Side-chain requirements for a nanobody against a Pantoea GrlR family protein

The target, a GrlR family regulatory protein from Pantoea, is modelled with this sequence: MKDGLYVANFQSNNKGLGSGTVLVRNDAINGGDYAYYYQGRVLGAELRLRVKQYNRNALSIFGPLNDFHLILSINEHESNGYFLEGYVEEHPSFHLQVIAKKVSEIIV

The binder is a nanobody, numbered sequentially rather than by an antibody scheme, and starts as: QVQLQESGGGLVQPGGSLRLSCAASGSVSRIFLIGWYRQVPGKERELVATIAINGRTLFADSARGRFTISRGNAKNTVYLQMNNLKPEDTAVYYCWSLTSDNVGSATWGQGTQVTVSS

Folding the sequences together gives this model.
């Protein structure tokens, strides 16, 4: 994935719609939303992302899950966008799709 | 911007079938995901099915095996074929989409009522 600041929209086969913000730098991904933070790395065309709940009072697309990993395949689009799809590693029947769009360069 | 208009809802007996249509207009080339959510009064909207720009589909467990989703030739229309309908499928069905130029929010249609009742 190209370096940048991204906004992501995501949905799963168990819950509704969610959104978050991520920073991509040198294949490292860090980000979060109102319930969870995310940390991971791109390896080839795949992303393994740790997702950890920090706000137990927030509604969550992931339901009772509070510390888990996403395995996502990465598909690039021309408009500085990515379509990602995959599953929760610990619960493989939990599938999700993600659209991520670069909205800015990172500040270093 | 994208506008979405649903059609094809109605009353059907249990075990019956309906085909919902969603006509997309406006900036349709920017659609990454398009599909269907449904809402029973007093409950949150829930996923039914989506189809991505690359043709990949995602179904709720309650819809898997009974429903199919497809796009028309020009990719401006999305169809939800619903078979073996059950009373619990009674809801307002909304077309929705995610686009590359509307980051952080979905676009919703106005909804079409599906009622499964004898």
């Amino acid at each position: 994935m190209k370096d940048g600041l991204y906004v992501a929209n995501f949905q799963s086969n168990n819950k509704g719609l969610g959104s978050g913000t991520v920073l991509v730098r040198n294949d490292a991904i860090n980000g979060g939303d109102y319930a969870y933070y995310y940390q991971g790395r791109v390896l080839g065309a795949e992303l393994r992302l740790r997702v950890k709940q920090y706000n137990r009072n927030a509604l969550s697309i992931f339901g009772p899950l509070n510390d888990f990993h996403l395995i996502l395949s990465i598909n690039e689009h021309e408009s500085n966008g990515y379509f990602l799809e995959g599953y929760v590693e610990e619960h493989p029947s939990f599938h999700l799709q993600v659209i991520a769009k670069k909205v800015s360069e990172i500040i270093v | 911007q994208v506008q979405l208009q649903e059609s094809g809802g109605g009353l059907v007996q249990p075990g019956g079938s309906l085909r919902l249509s969603c006509a997309a207009s406006g900036s349709v080339s920017r659609i990454f995901l398009i599909g269907w959510y449904r809402q029973v009064p007093g409950k949150e909207r829930e996923l039914v099915a989506t189809i991505a720009i690359n043709g990949r589909t995602l179904f709720a467990d309650s819809a898997r095996g009974r429903f199919t989703i497809s796009r028309g030739n020009a990719k401006n229309t999305v169809y939800l074929q619903m078979n073996n309908l059950k009373p619990e499928d009674t809801a307002v069905y909304y077309c929705w989409s995610l686009t590359s130029d509307n980051v952080g929010s979905a676009t919703w249609g106005q909804g079409t009522q599906v009622t499964v009742s004898s």

The site lies mainly on the target's strands, combining nonpolar residues (Val7, Phe83, Ile99) with polar and charged ones (Asn9, Gln11, Glu85, Gln97, Lys101). The binder's CDR1 and CDR2 gather around Phe83 and Gln97, while CDR3 lies toward Asn9 and Lys101. All structures and binding effects described here come from computation, not experiment. Replacements are always in the binder, and each mutant is compared with the parent, the best design up to that point.

Changing Thr50 to Ile in CDR2, with Trp96 to Pro and Leu98 to His in CDR3, is predicted to be severely damaging. In the parent, Thr50 hydrogen-bonds to the target's Gln11 and Gln97, Trp96 lies against Gln11 and Leu17, and Leu98 against Asn9 and Ile99. The mutant has no reliable pose. Losing a hydroxyl, an aromatic ring and an aliphatic side chain could each contribute.

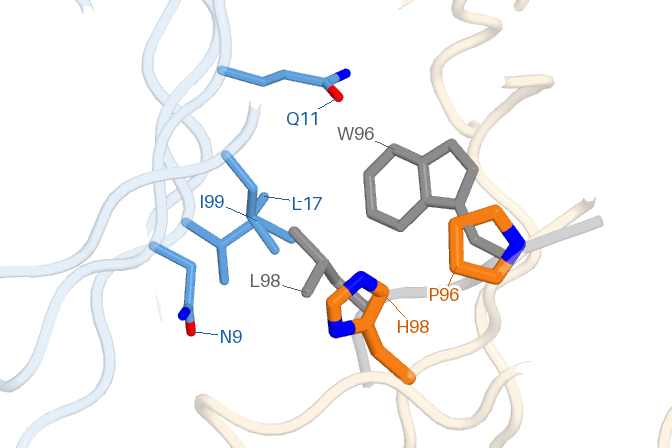
Leu98 to His and Trp96 to Pro on the parent's pose, with old side chains gray, new ones orange and the target's Asn9, Gln11, Leu17 and Ile99 blue. Each close-up shows one of several predicted models, with close polar atoms joined by dashes; the discussion ignores those that don't recur across predictions.

A mutant combining Leu33 to Met, Asn54 to Met and Leu58 to Asn is predicted to impair binding greatly. Leu33 in CDR1 normally rests on the target's Phe83, Gln97 and Ile99. In CDR2, Asn54 touches Phe83 and Leu58 spans Gln11 to Asn13 and Gln97. An amide may substitute poorly for that leucine, but no dependable complex emerges to show it.

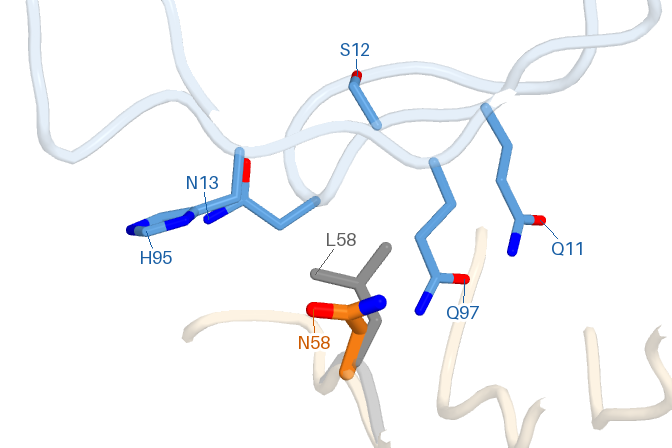
Leu58 to Asn on the parent's pose, beside target Gln11, Ser12, Asn13 and Gln97.

The CDR2 pair Ile53 to Asn and Arg56 to Thr is predicted to be damaging. Ile53 packs against the target's His77, and Arg56 forms a salt bridge with Glu85. The mutant's placement is uncertain, but threonine lacks the charge for that bridge, and asparagine offers less nonpolar surface than isoleucine.

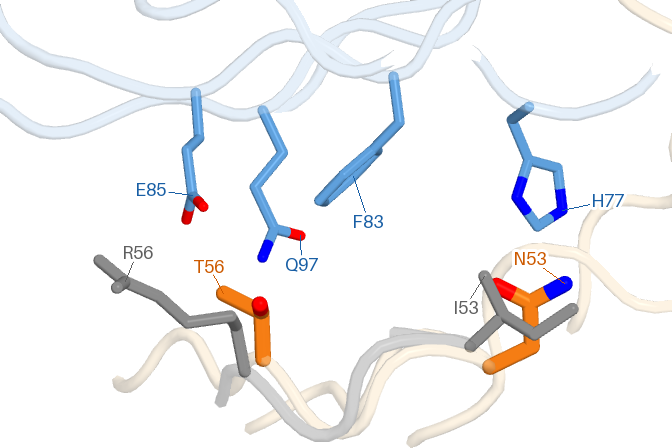
Arg56 to Thr and Ile53 to Asn, with target His77, Phe83, Glu85 and Gln97.

Thr57 to Leu, alone in CDR2, is predicted to improve binding, and this mutant becomes the parent. Both residues only graze the target's Gln97, so direct contact does not explain the gain. The effect may be indirect, since framework Tyr37 now meets the target's Leu17 and framework Asp61 hydrogen-bonds to Asn13.

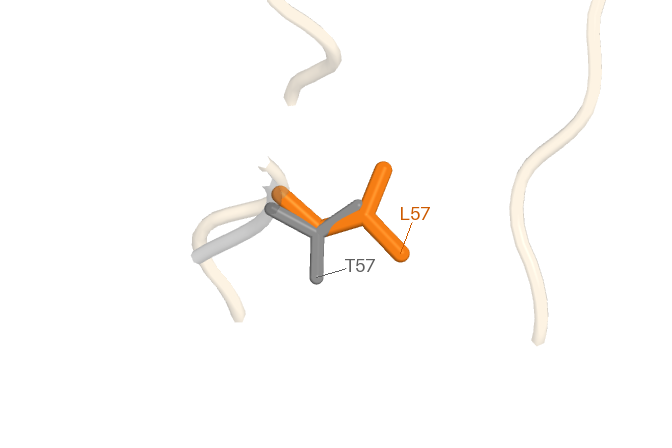
Thr57 to Leu, with no target residue near enough to be drawn.

In CDR3, Asn102 to Asp with Gly104 to Leu is predicted to be highly advantageous, and both are carried forward. Gly104 offered a backbone hydrogen bond to the target's Asn9, whereas Leu104 lies across Val7, Ala8, Asn9, Ile99 and Lys101. Asn102 had no lasting contact, and Asp102 only brushes Lys101 and Val103 of the target. The binder's own Val103 gives up some packing, and Leu57 gains a backbone hydrogen bond to Gln97. Burial of a largely nonpolar patch is a plausible explanation, although this mutant cannot separate the two replacements.

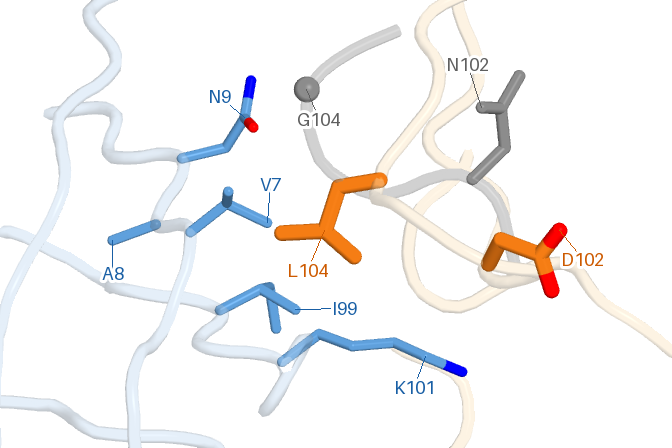
Gly104 to Leu and Asn102 to Asp, with target Val7, Ala8, Asn9, Ile99 and Lys101.

Phe32 to Trp and Leu33 to Val in CDR1, together with Asp101 to Gly in CDR3, are predicted to improve binding and define the next parent. Trp32 keeps the phenylalanine's contacts with the target's His77 and Ile99 and extends to Gly81, Phe83 and Lys101. Val33 still touches Ile99, and Gly101 retains the backbone hydrogen bond to Lys101. Elsewhere, Ile53 gains contact with Phe83 and Thr50 loses its hold on Gln11. The broader indole ring may help by covering more surface, but its share is not isolated.

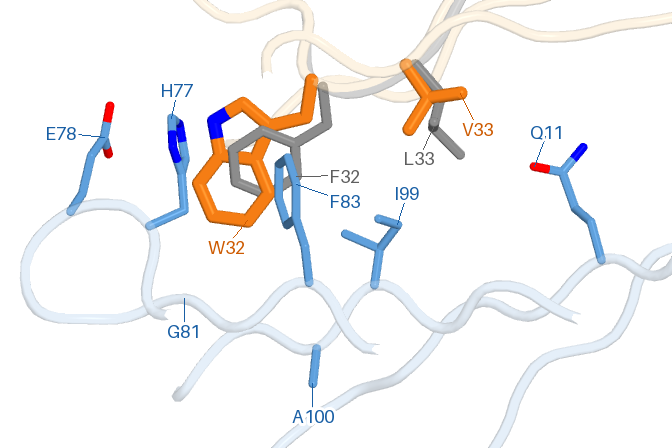
Phe32 to Trp and Leu33 to Val, with target residues including His77, Gly81, Phe83 and Ile99.

A large loss of binding is predicted for Thr50 to Asn, Leu57 to Ile and Gly101 to Ala. Asn50 hydrogen-bonds to the target's Gln11 and Gln97, which Thr50 now hardly reaches, and Ala101 keeps the backbone bond to Lys101. However, position 57 loses its backbone bond to Gln97, Trp32 leaves Phe83 and Lys101, and Ile53 also leaves Phe83. The added hydrogen bonds apparently do not make up for the disturbance.

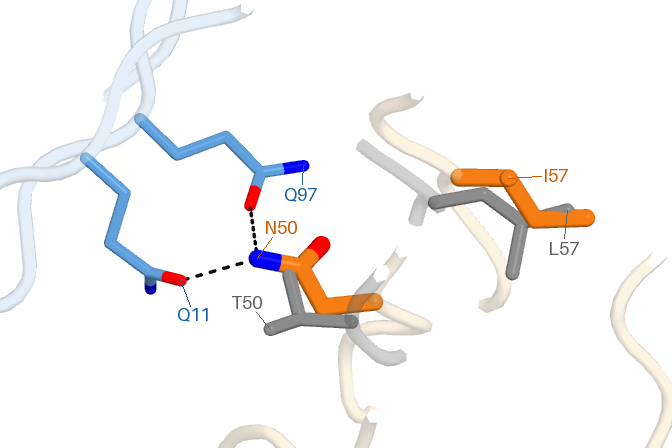
Thr50 to Asn and Leu57 to Ile, with target Gln11 and Gln97.

Thr50 to Ser, Leu57 to Ile and Leu58 to Val are together predicted to be very damaging. Chemically mild as they are, the replacements leave no credible pose. All affect the CDR2 segment facing the target's Gln11 and Gln97, where a shorter residue at 58 or altered branching could spoil the fit.

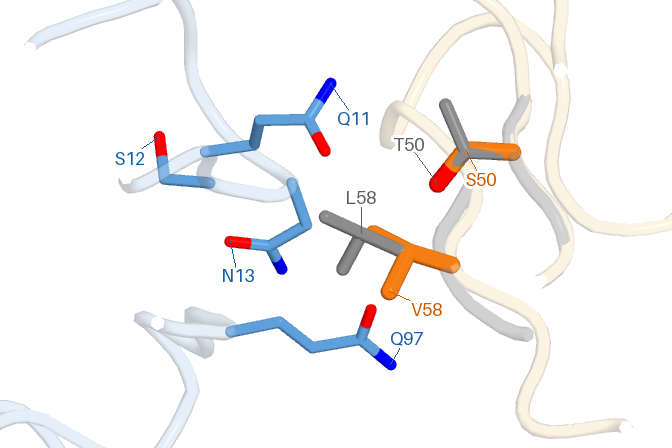
Leu58 to Val and Thr50 to Ser on the parent's pose, with target Gln11, Ser12, Asn13 and Gln97.

Combining Val33 to Ile, Asn54 to Gly and Leu58 to Tyr is predicted to impair binding severely. The original residues contact the target's Ile99, Phe83 and the Gln11 region, respectively. Glycine removes a side chain from Phe83 and tyrosine may crowd Gln11, but without a trustworthy pose both explanations are conjecture.

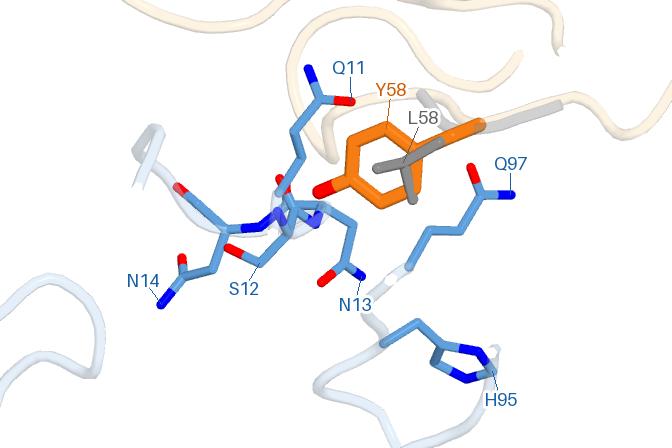
Leu58 to Tyr on the parent's pose, with target Gln11 to Asn14, His95 and Gln97.

With Leu58 to Val and Phe59 to Leu in CDR2, predicted binding falls sharply. Val58 still touches the target's Gln11, Ser12 and Gln97, and position 59 remains marginal at Asn13. The hydrogen bonds from Tyr37 to Gln11 and from the Leu57 backbone to Gln97 disappear, suggesting that these side chains help position their neighbours.

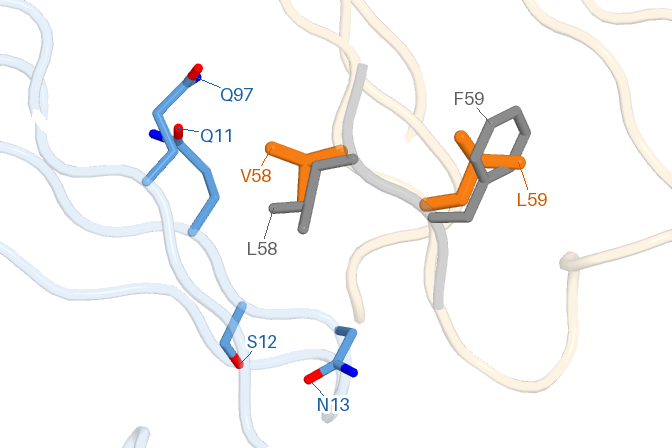
Leu58 to Val and Phe59 to Leu, with target Gln11, Ser12, Asn13 and Gln97.

Ile53 to Ser with Leu58 to Asn is predicted to be strongly damaging. The binder shifts: position 53 leaves the target's Phe83 for a glancing contact with Asn13, and Asn58 only skims His91, Pro92 and Ser93. Ala52 also loses Phe83, and Leu104 loses Val7. Making both side chains small and polar probably removes packing that holds CDR2 in place.

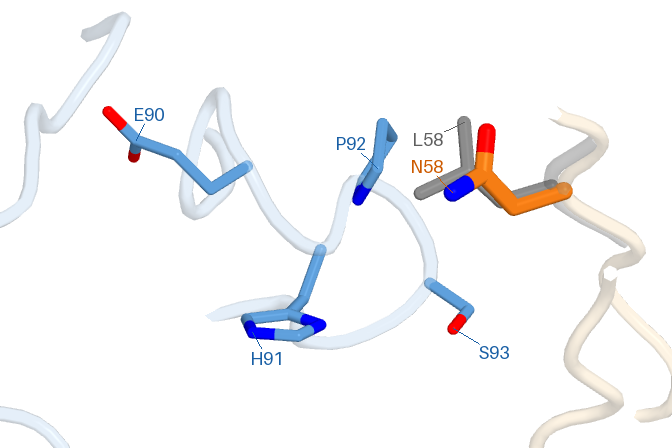
Leu58 to Asn, with the parent laid onto the new pose beside target Glu90, His91, Pro92 and Ser93.

The single replacement Leu104 to Ala is predicted to impair binding greatly. The leucine's contacts with the target's Val7, Ala8, Ile99 and Lys101 give way to a faint touch on Asn9, and Trp32, Ile53 and Asn54 all lose Phe83. A methyl group seems too small for this patch, and the leucine may steady the wider interface.

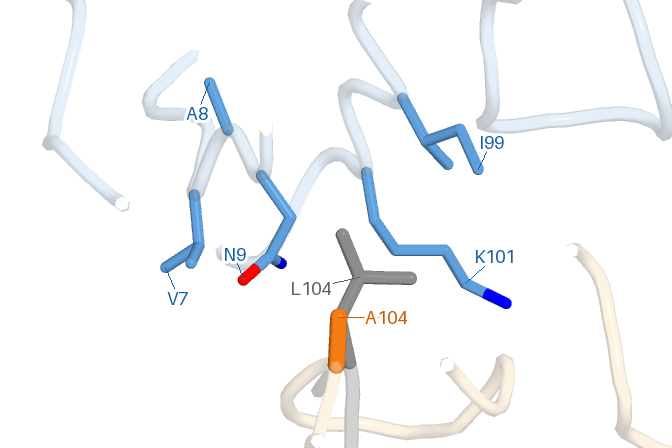
Leu104 to Ala, with target Val7, Ala8, Asn9, Ile99 and Lys101.

Leu104 to Asn is also predicted to be severely damaging. Asparagine approaches leucine in size yet makes no persistent target contact. Ile53 loses the target's Phe83, and hydrogen bonds from Ser100 to Lys101 and from the Asp61 backbone to Asn13 are lost. The position therefore appears to need nonpolar character as well as bulk.

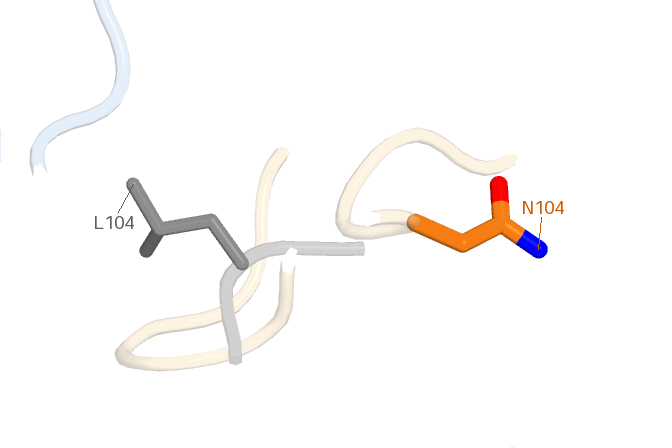
Leu104 to Asn, with the parent laid onto the new pose and no target residue near enough to be drawn.

For Thr50 to Ala alone, the prediction is a large loss of binding. No reliable pose remains, although Thr50 only grazes the target's Gln11 and Gln97 in the parent. Those contacts do not explain the result. The threonine may instead support the shape of CDR2, which would fit the poor showing of the Ile, Asn and Ser mutants.

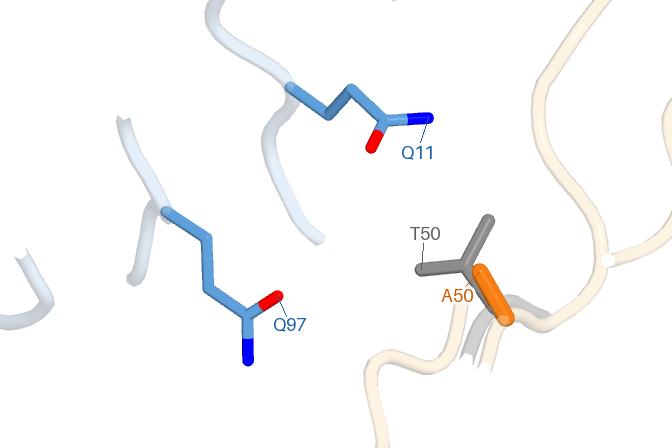
Thr50 to Ala on the parent's pose, with target Gln11 and Gln97.

Val33 to Thr, Leu57 to Phe and Leu104 to Thr are jointly predicted to be highly damaging. Thr33 keeps the contact with the target's Ile99, and Phe57 keeps the backbone bond to Gln97. Thr104 retains only Val7, while Trp32 and Ile53 lose Phe83 and Leu98 loses Ile99. The resemblance to the other position 104 mutants suggests that losing the leucine contributes.

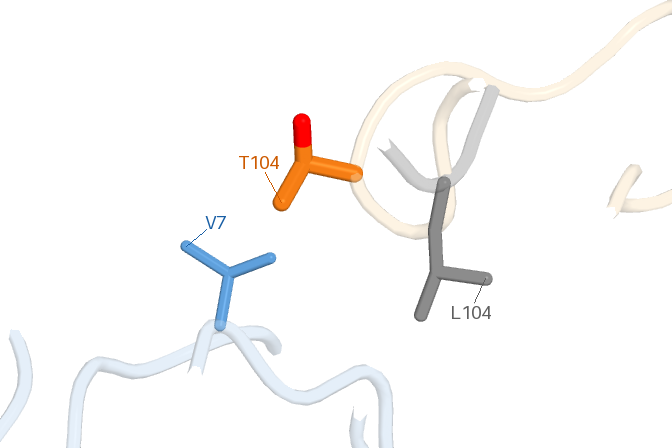
Leu104 to Thr, with the parent laid onto the new pose beside target Val7.

Leu57 to Ile on its own is predicted to be tolerated, with essentially no change, so the parent stays. The backbone hydrogen bond to the target's Gln97 fades to a light contact, while Thr50 gains a hydrogen bond to Gln11, Asp61 packs against Asn13 and Trp96 against Asn9. The Gln97 bond thus seems dispensable, and Ile57 alone is unlikely to account for the losses in the earlier mutants containing it.

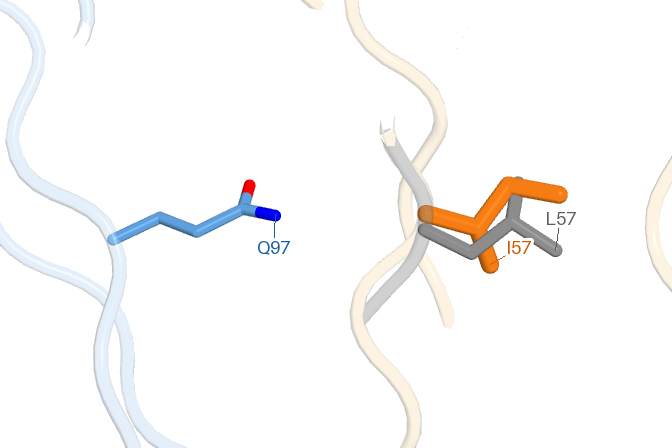
Leu57 to Ile, with target Gln97.

The best design overall carries Phe32 to Trp, Leu33 to Val, Thr57 to Leu, Asp101 to Gly, Asn102 to Asp and Gly104 to Leu. It has a confidently modelled interface and is predicted to bind far better than the starting nanobody.

Its sequence is: QVQLQESGGGLVQPGGSLRLSCAASGSVSRIWVIGWYRQVPGKERELVATIAINGRLLFADSARGRFTISRGNAKNTVYLQMNNLKPEDTAVYYCWSLTSGDVLSATWGQGTQVTVSS

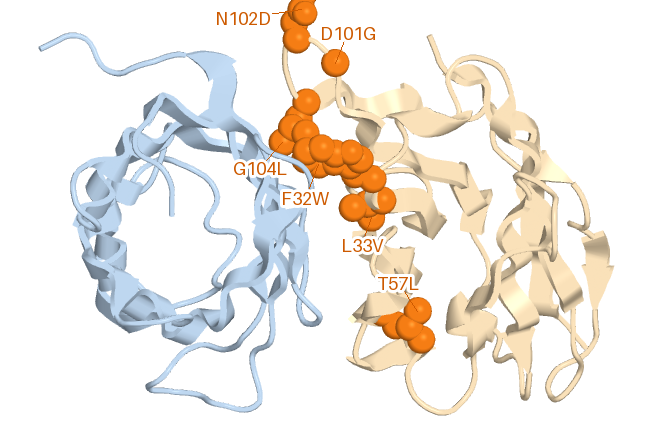
The whole final complex, with the target pale blue, the binder pale orange and side chains that differ from the start as orange spheres.

The predictions favor a binder that covers this target's exposed nonpolar surface. The clearest preference is at position 104, where leucine spans the target's Val7, Ala8, Ile99 and Lys101, and small or polar residues fare poorly. A large aromatic at 32, with Val33, Ile53 and Leu98, covers the Phe83 and Ile99 region, though these residues were only changed in combinations. In CDR2, the predictions favor keeping Thr50 and placing leucine or isoleucine at 57. They also favor Leu58 against Gln11, Ser12 and Gln97, since every mutant altering it does much worse, albeit never with that replacement alone.

Around this core, the favored design keeps Trp96 against the target's Gln11 and Leu17, the Arg56 salt bridge to Glu85, and hydrogen bonds from Tyr37 to Gln11, Asp61 to Asn13, and Ser100 and Gly101 to Lys101. The predictions argue against shrinking the nonpolar anchors or making them polar, trading packing for extra hydrogen bonds, and assuming that a residue with little target contact is free to change.